The target is a PqqD family protein from Alphaproteobacteria.

Target sequence: MTAPSFAPDTRLTQTVGVVAAEMDGETVMMDIDKGVYFAITGTGSQIWAAMDSPATLEEIVAELRREFDTSDVEDLERTVAEFVDKLLSNGLVTAAN

Starting minibinder sequence: SNNVEVEERPGGTSIRITFPLNNLRPKEPTELQRMSREERKERSARNYLRLRAETIAGNAEKLKTASGEEAERYLAAMASFLTDLEEYLERILQ

In silico complex, binder last:
Amino acid sequence: MTAPSFAPDTRLTQTVGVVAAEMDGETVMMDIDKGVYFAITGTGSQIWAAMDSPATLEEIVAELRREFDTSDVEDLERTVAEFVDKLLSNGLVTAAN
Amino acid sequence: SNNVEVEERPGGTSIRITFPLNNLRPKEPTELQRMSREERKERSARNYLRLRAETIAGNAEKLKTASGEEAERYLAAMASFLTDLEEYLERILQ
Repeated sequence: MTAPSFAPDTRLTQTVGVVAAEMDGETVMMDIDKGVYFAITGTGSQIWAAMDSPATLEEIVAELRREFDTSDVEDLERTVAEFVDKLLSNGLVTAAN
Repeated sequence: SNNVEVEERPGGTSIRITFPLNNLRPKEPTELQRMSREERKERSARNYLRLRAETIAGNAEKLKTASGEEAERYLAAMASFLTDLEEYLERILQ
């Protein structure tokens, strides 16, 4: 496990130019420049959707706690941060200063 | 299981990114959960068509400044997307 590549107060947003669509519970995305398709399902799709407008990690986690039963979940914030870091490293999300 | 999976496909590389807690229970039924099976199929078909149209348009835009092998790759991608579209339509119409 590694620390995420972004500060806690960084605002994160969906990368401009990524084409995305929801299809039967999946979010399918296309990066035309790289010729790469991405797929995200379930709760991961909700994390992606939470960054339709710039949001901090804390705001994203708070939205998940409001919409889902997270009472039995340990390390929710860390797990979300690791997932967002994967989205960042693949260019699907960018930091909005 | 792995958080990132990579597949090679005729139109390009496919990467699946998985959130480990992917089965959290919503506190309220989602819009998708309230929809009938037929309504979900229709929405998915519209979204798929929109994604394909935007992707084809994006490839066409890149083609305006491409040449040689680069141009051939964008054209091949567009042809592949149309083939996938035909296959998709046949599956949902069954």

Every structure and every effect here comes from computational prediction, and none has been confirmed by experiment.

We begin with E54→L, in the binder's first helix, and computed binding stays about level. The glutamate rests against the target's V19, and so does the leucine. A hydrophobic side chain might seem the better partner for a valine, but the glutamate's carbon stem apparently serves just as well. The starting design remains our baseline, the best design so far, against which each variant is compared.

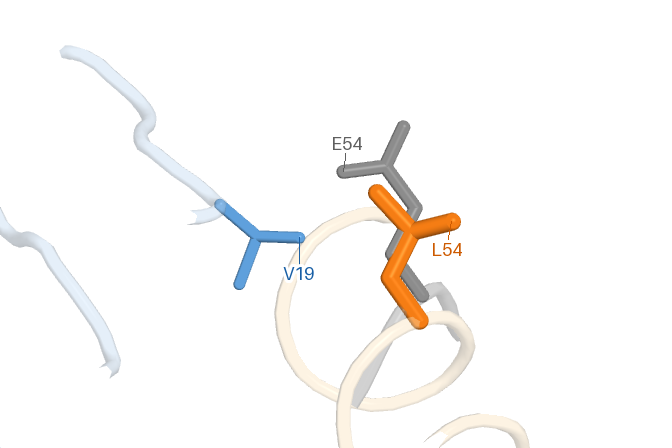
E54→L beside the target's V19, with the old side chain in gray, the new one in orange and the target residue in blue. Dashes in these pictures mark polar contacts in a single prediction; the description keeps to bonds found in a majority of the models.

Now take L21→F, in the loop after the binder's second strand. It is predicted to strengthen binding. The leucine touches the target's T79; the phenylalanine keeps that contact and also reaches V73. New hydrogen bonds link the binder's backbone at F21, N22 and L24 to the target's T43. The larger ring probably covers this surface more fully and helps seat the loop. F21 enters the baseline.

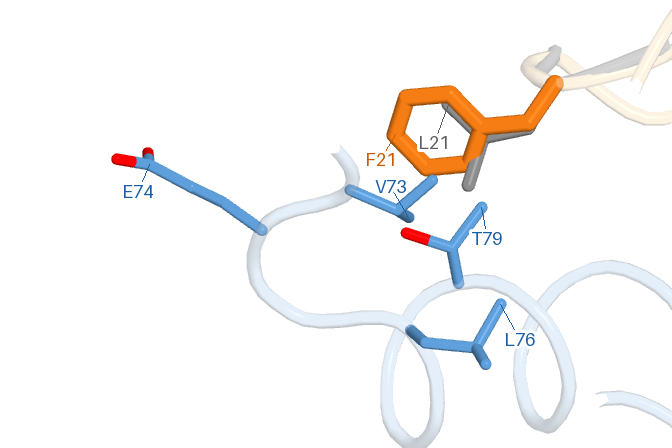
L21→F with the target's V73, E74, L76 and T79.

Back in the first helix, T55→V is expected to leave affinity much as it is. Threonine and valine are nearly the same shape, and both lie against the target's M30. Trading a hydroxyl for a methyl brings no new contact, and we keep the threonine.

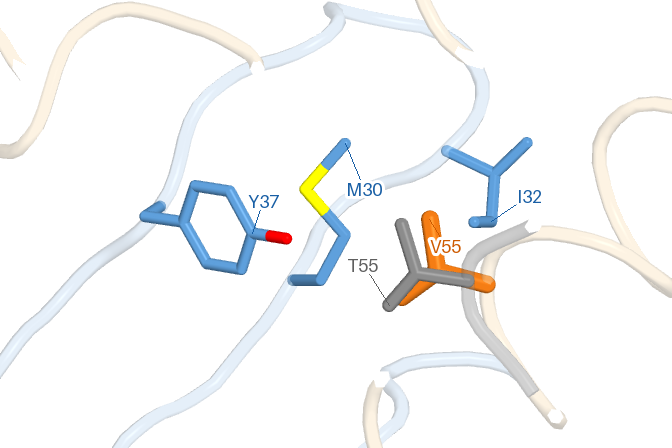
T55→V near the target's M30, I32 and Y37.

With Y74→R, in the binder's second helix, the variant is about equal to the baseline by the score. The tyrosine leans on the target's I32, whereas the arginine forms a salt bridge with neighboring D33. Elsewhere, the binder's V4 and L51 lose touch with the target's K86 and A21, respectively. Gain and loss may simply cancel, and the change is not kept.

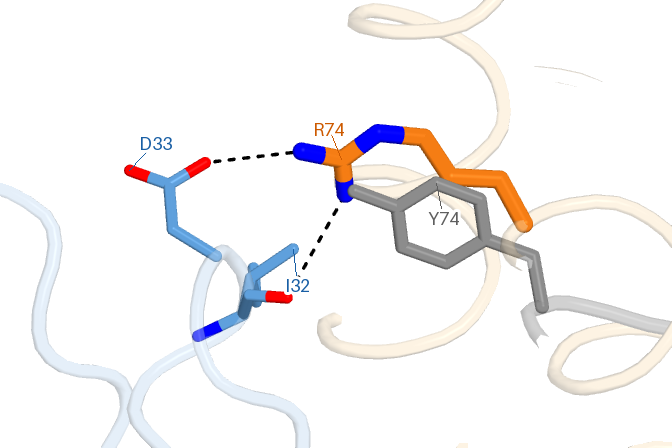
Y74→R beside the target's I32 and D33.

Farther along that helix comes Y88→K, and computed binding goes up sharply. The tyrosine has no lasting contact with the target. The lysine lies along the target's M23 and V28 and forms a salt bridge with E26. The site seems to suit both parts of a lysine, offering hydrophobic surface for its carbon chain and a negative charge for its tip.

Other contacts shift too: the binder's S14 and A77 meet the target's Y37 and G35, while the binder's R52 gives up a hydrogen bond to Y37. Some of the benefit may therefore come from an adjusted fit. K88 joins F21 in the baseline.

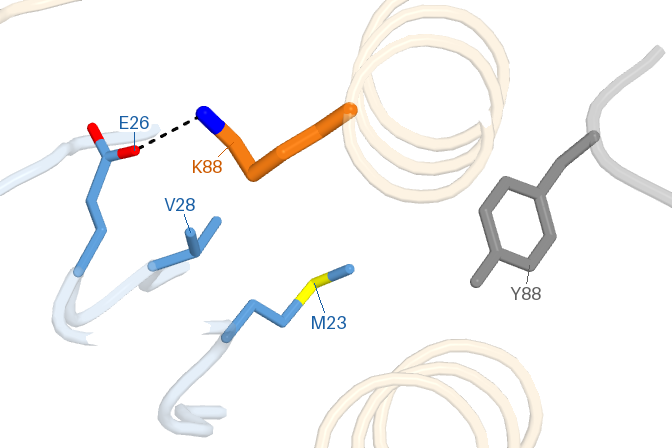
Y88→K with the target's M23, E26 and V28, the old binder superimposed on the new pose.

Near the binder's amino terminus, N2→G is predicted to bind about as well as the baseline. The asparagine only grazes the target's K86, and the glycine only grazes R78 and T79. The binder's strands gain some contacts and lose others, but position 2 itself appears to contribute little. We leave it as asparagine.

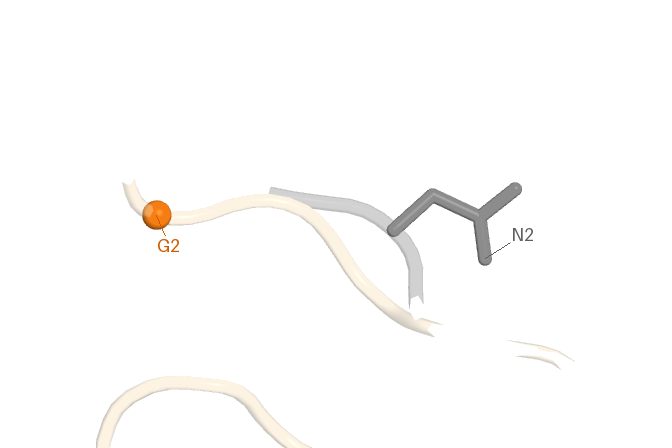
N2→G with the old binder superimposed on the new pose and no target residue near enough to draw.

Next is L89→D, in the second helix, which is expected to reduce affinity greatly. The leucine sits against the target's M23, while the aspartate finds no stable partner. The binder's S14, Y74 and A77 also lose the target contacts they acquired with K88. A short, charged side chain is probably a poor cover for methionine, and losing that cover may unsettle the helix's placement. L89 stays.

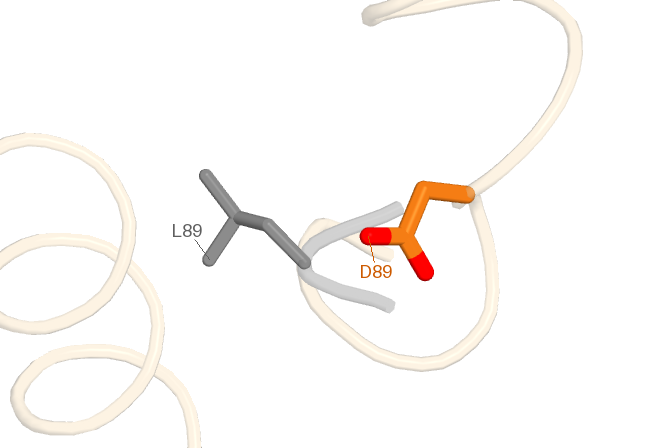
L89→D with the old binder overlaid on the new pose and no target residue within drawing range.

R9→Y changes the loop between the binder's first two strands, and it is far inferior by the score. The arginine just brushes the target's Y37; the tyrosine settles against it. Meanwhile, the binder's S14 loses Y37, and its Y74 and A77 lose the target's D33 and G35, although the first helix gains contacts. One reading is that accommodating the ring disturbs the fit around it. The baseline keeps R9.

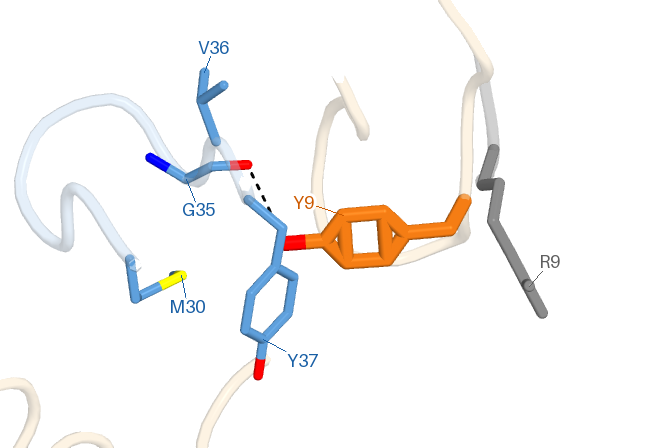
R9→Y with the target's M30, G35, V36 and Y37.

With S44→Q, in the first helix, computed binding goes down. The serine donates a hydrogen bond to the backbone of the target's D24. The glutamine preserves it, adds one to E22 and touches M23. However, the binder's L89 and I92 come away from that methionine, and its R40 loses a salt bridge to the target's D24. The longer side chain may crowd out more useful interactions, so we retain serine.

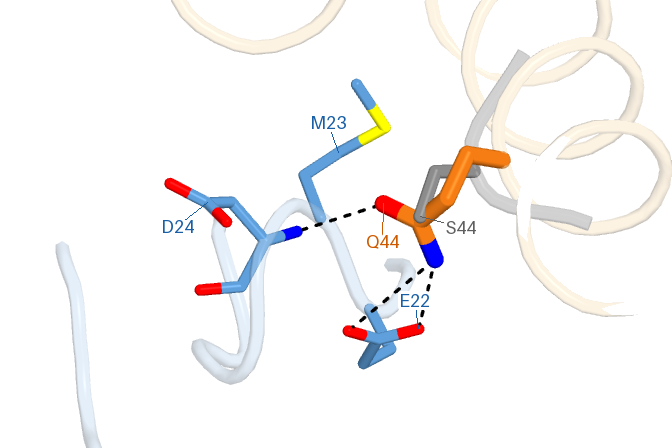
S44→Q beside the target's E22, M23 and D24.

One helical turn along, N47→F is predicted to weaken binding severely. The asparagine touches the target's A21 and hydrogen-bonds to the backbone of E22. A phenylalanine side chain cannot make that bond and needs more room, which could account for the loss. The variant's position on the target is too uncertain for us to describe its contacts, and it is set aside.

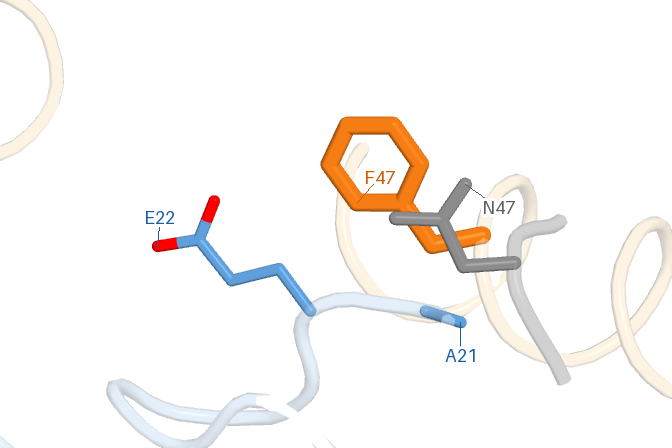
N47→F with the target's A21 and E22.

Just past the second strand, F19→Y leaves computed binding essentially unchanged. The phenylalanine nestles among the target's T43, I47, T79, V80 and F83. The tyrosine keeps them all and adds a hydrogen bond to T79, while the binder's P20 loses contact with that threonine. The shared aromatic ring seems to do the work, and F19 remains.

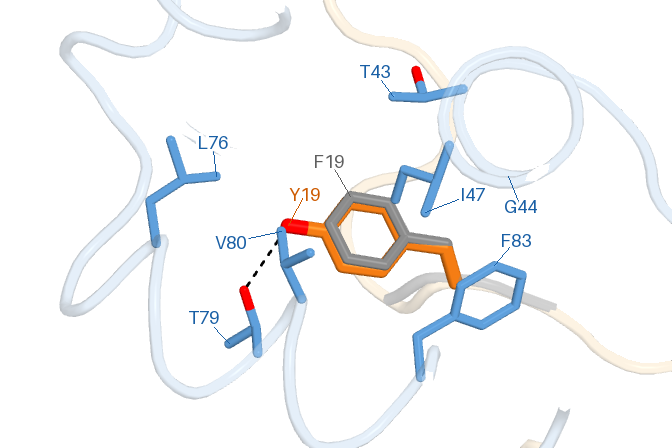
F19→Y among the target's T43, G44, I47, L76, T79, V80 and F83.

K27→E reverses a charge later in the same loop, and it is expected to make little difference to affinity. The lysine runs along the target's R66, E67 and F68 and hydrogen-bonds to the backbone of R65. The glutamate loses R65 and R66 and comes close to the like-charged D69, but it retains contact with F68 and the backbone-to-backbone bond with E67. A positive charge thus seems dispensable here. With nothing gained, the lysine stays.

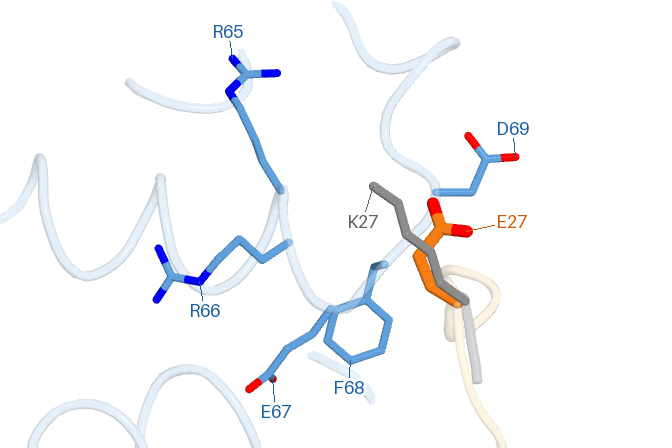
K27→E alongside the target's R65 through D69.

On the second strand itself, S14→H is level with the baseline by the score. The serine contacts the target's Y37, and the histidine extends to F38 as well. That extra reach apparently adds little, and the change is not carried forward.

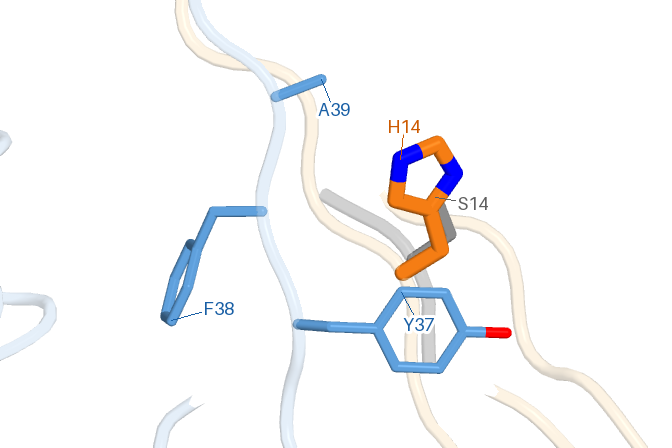
S14→H with the target's Y37, F38 and A39.

Next door, the T13→K variant is predicted to bind better. Both residues touch the target's V36 and share a backbone hydrogen bond with Y37, but with lysine the backbone pairing extends to G35, a bond also seen in the starting design. The binder's R9 now hydrogen-bonds to the target's Y37, and its I17 regains the target's F38. The lysine forms no salt bridge, so a better-seated strand is the likelier explanation. K13 joins F21 and K88 in the baseline.

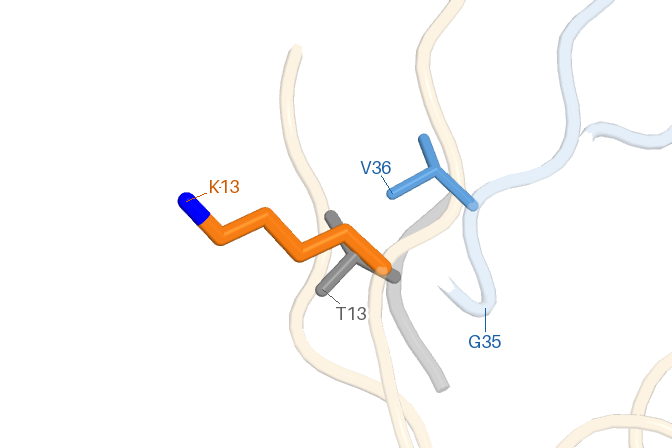
T13→K beside the target's G35 and V36.

We return to the second helix for K88→R, and computed binding holds steady. The arginine keeps the salt bridge to the target's E26 and the contact with V28, though it lets go of M23, and the binder's I17 loses the target's F38. This suggests that either long, positive side chain can serve here. We continue with lysine.

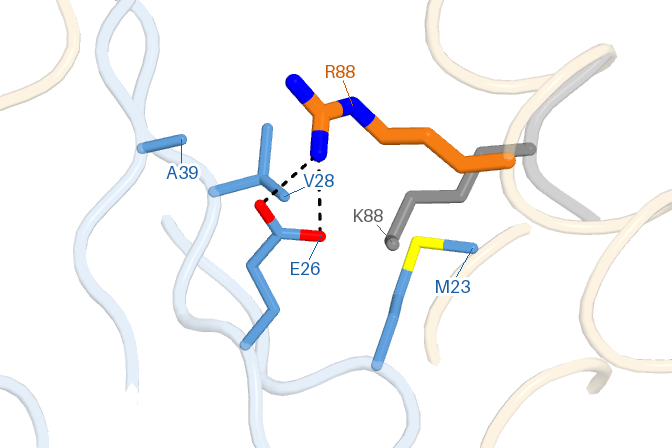
K88→R with the target's M23, E26, V28 and A39.

R9→G, between the strands, is predicted to bind much worse. In the current baseline the arginine hydrogen-bonds to the target's Y37, whereas the glycine makes no persistent contact. The binder's I17, A77 and F81 also lose the target's F38, G35 and V28, respectively. Since tyrosine fares badly too, even before that hydrogen bond appears, arginine may support the surrounding fit in a way neither a ring nor a flexible glycine can. R9 is retained.

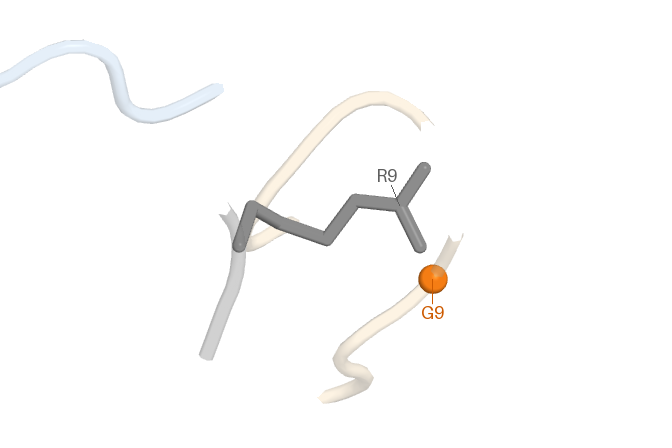
R9→G with the old binder superimposed on the new pose and no target residue close enough to show.

In the long loop after the second strand, L24→I is expected to reduce affinity. Both isomers contact the target's T43 and F68, but the backbone hydrogen bond to T43 disappears with isoleucine. The binder's N22 also loses its hydrogen bonds to the target's T41 and its contact with G42. Branching closer to the backbone may distort this closely fitted loop, so leucine stays.

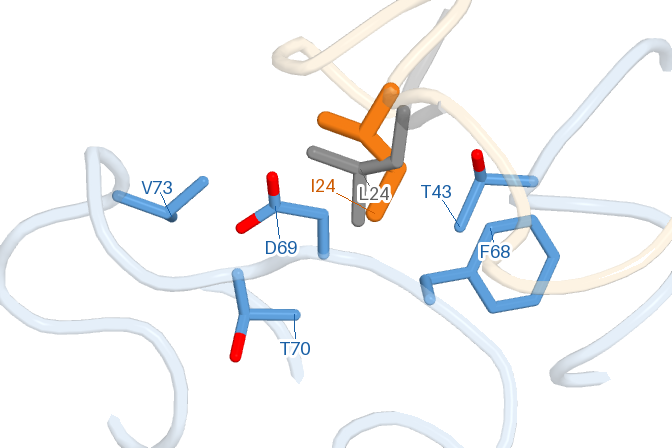
L24→I with the target's T43, F68, D69, T70 and V73.

With K27→L, in that same loop, computed binding goes down steeply. The leucine loses the lysine's contacts with the target's R65 and R66, keeps the backbone bond to E67, and touches F68 and D69. Glutamate does much the same without penalty, so these contacts do not explain the drop. The position may prefer a polar residue, or distant shifts may matter, such as the binder's R9 and S14 losing the target's Y37. We discard the change.

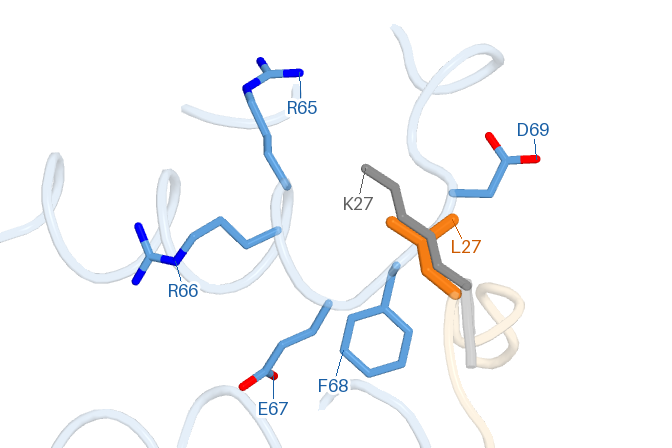
K27→L alongside the target's R65 through D69.

Y48→V, in the first helix, is inferior by the score. Valine still touches the target's M23, as tyrosine does. But the binder's L89 loses M23, its L85 loses the target's V28, and its R40 loses the salt bridge to the target's D24. The large ring plausibly helps position both helices around this patch, and Y48 is kept.

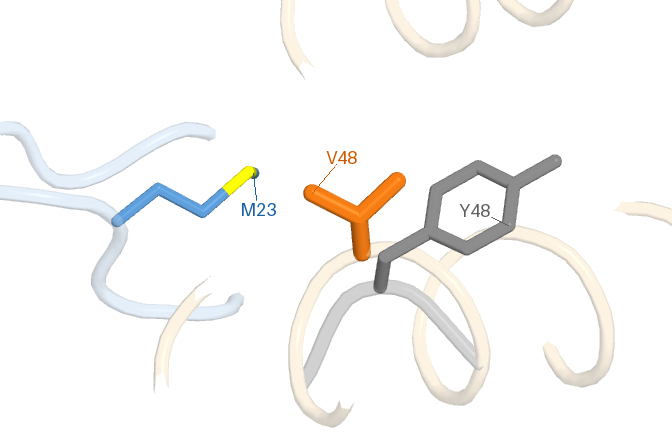
Y48→V beside the target's M23.

The best design overall therefore carries T13→K/L21→F/Y88→K. It is predicted to bind far better than the starting design, and its interface is modelled with confidence.

Final sequence: SNNVEVEERPGGKSIRITFPFNNLRPKEPTELQRMSREERKERSARNYLRLRAETIAGNAEKLKTASGEEAERYLAAMASFLTDLEEKLERILQ

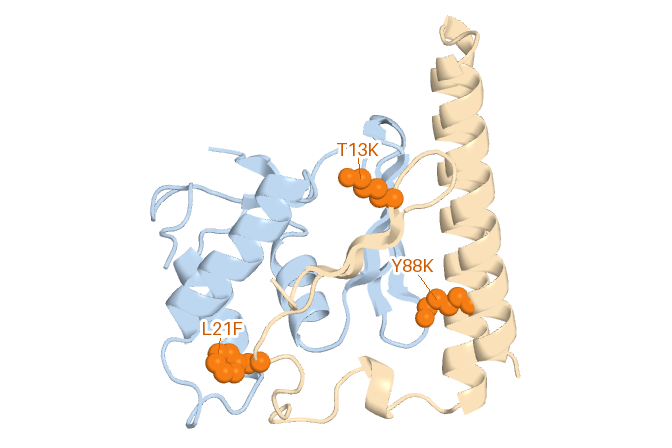
The final complex, with the target in pale blue, the binder in pale orange and the side chains of T13→K/L21→F/Y88→K as orange spheres.

So what does this target want from a binder? The predictions favor a strand, binder positions 13 to 17, whose backbone pairs with the target's G35, Y37 and A39, with lysine at 13 and arginine nearby at 9. In the following loop, they favor an aromatic ring at 19 against the target's I47, V80 and F83, phenylalanine at 21 reaching the target's V73, and N22 and L24 hydrogen-bonded around the target's T43. Binder position 27 accepts lysine or glutamate.

On the helices, they favor a long, positive side chain at 88 facing the target's E26, the site of the largest predicted gain. The binder's Y48 and L89 cover the target's M23, while its small, polar S44 and N47 bond to the neighboring target backbone. The predictions argue against extra bulk at 44 or 47, valine at 48, aspartate at 89, isoleucine at 24, leucine at 27, and tyrosine or glycine at 9. Across these variants, an added contact is not enough to raise computed binding: it has to be weighed against what the rest of the interface gives up.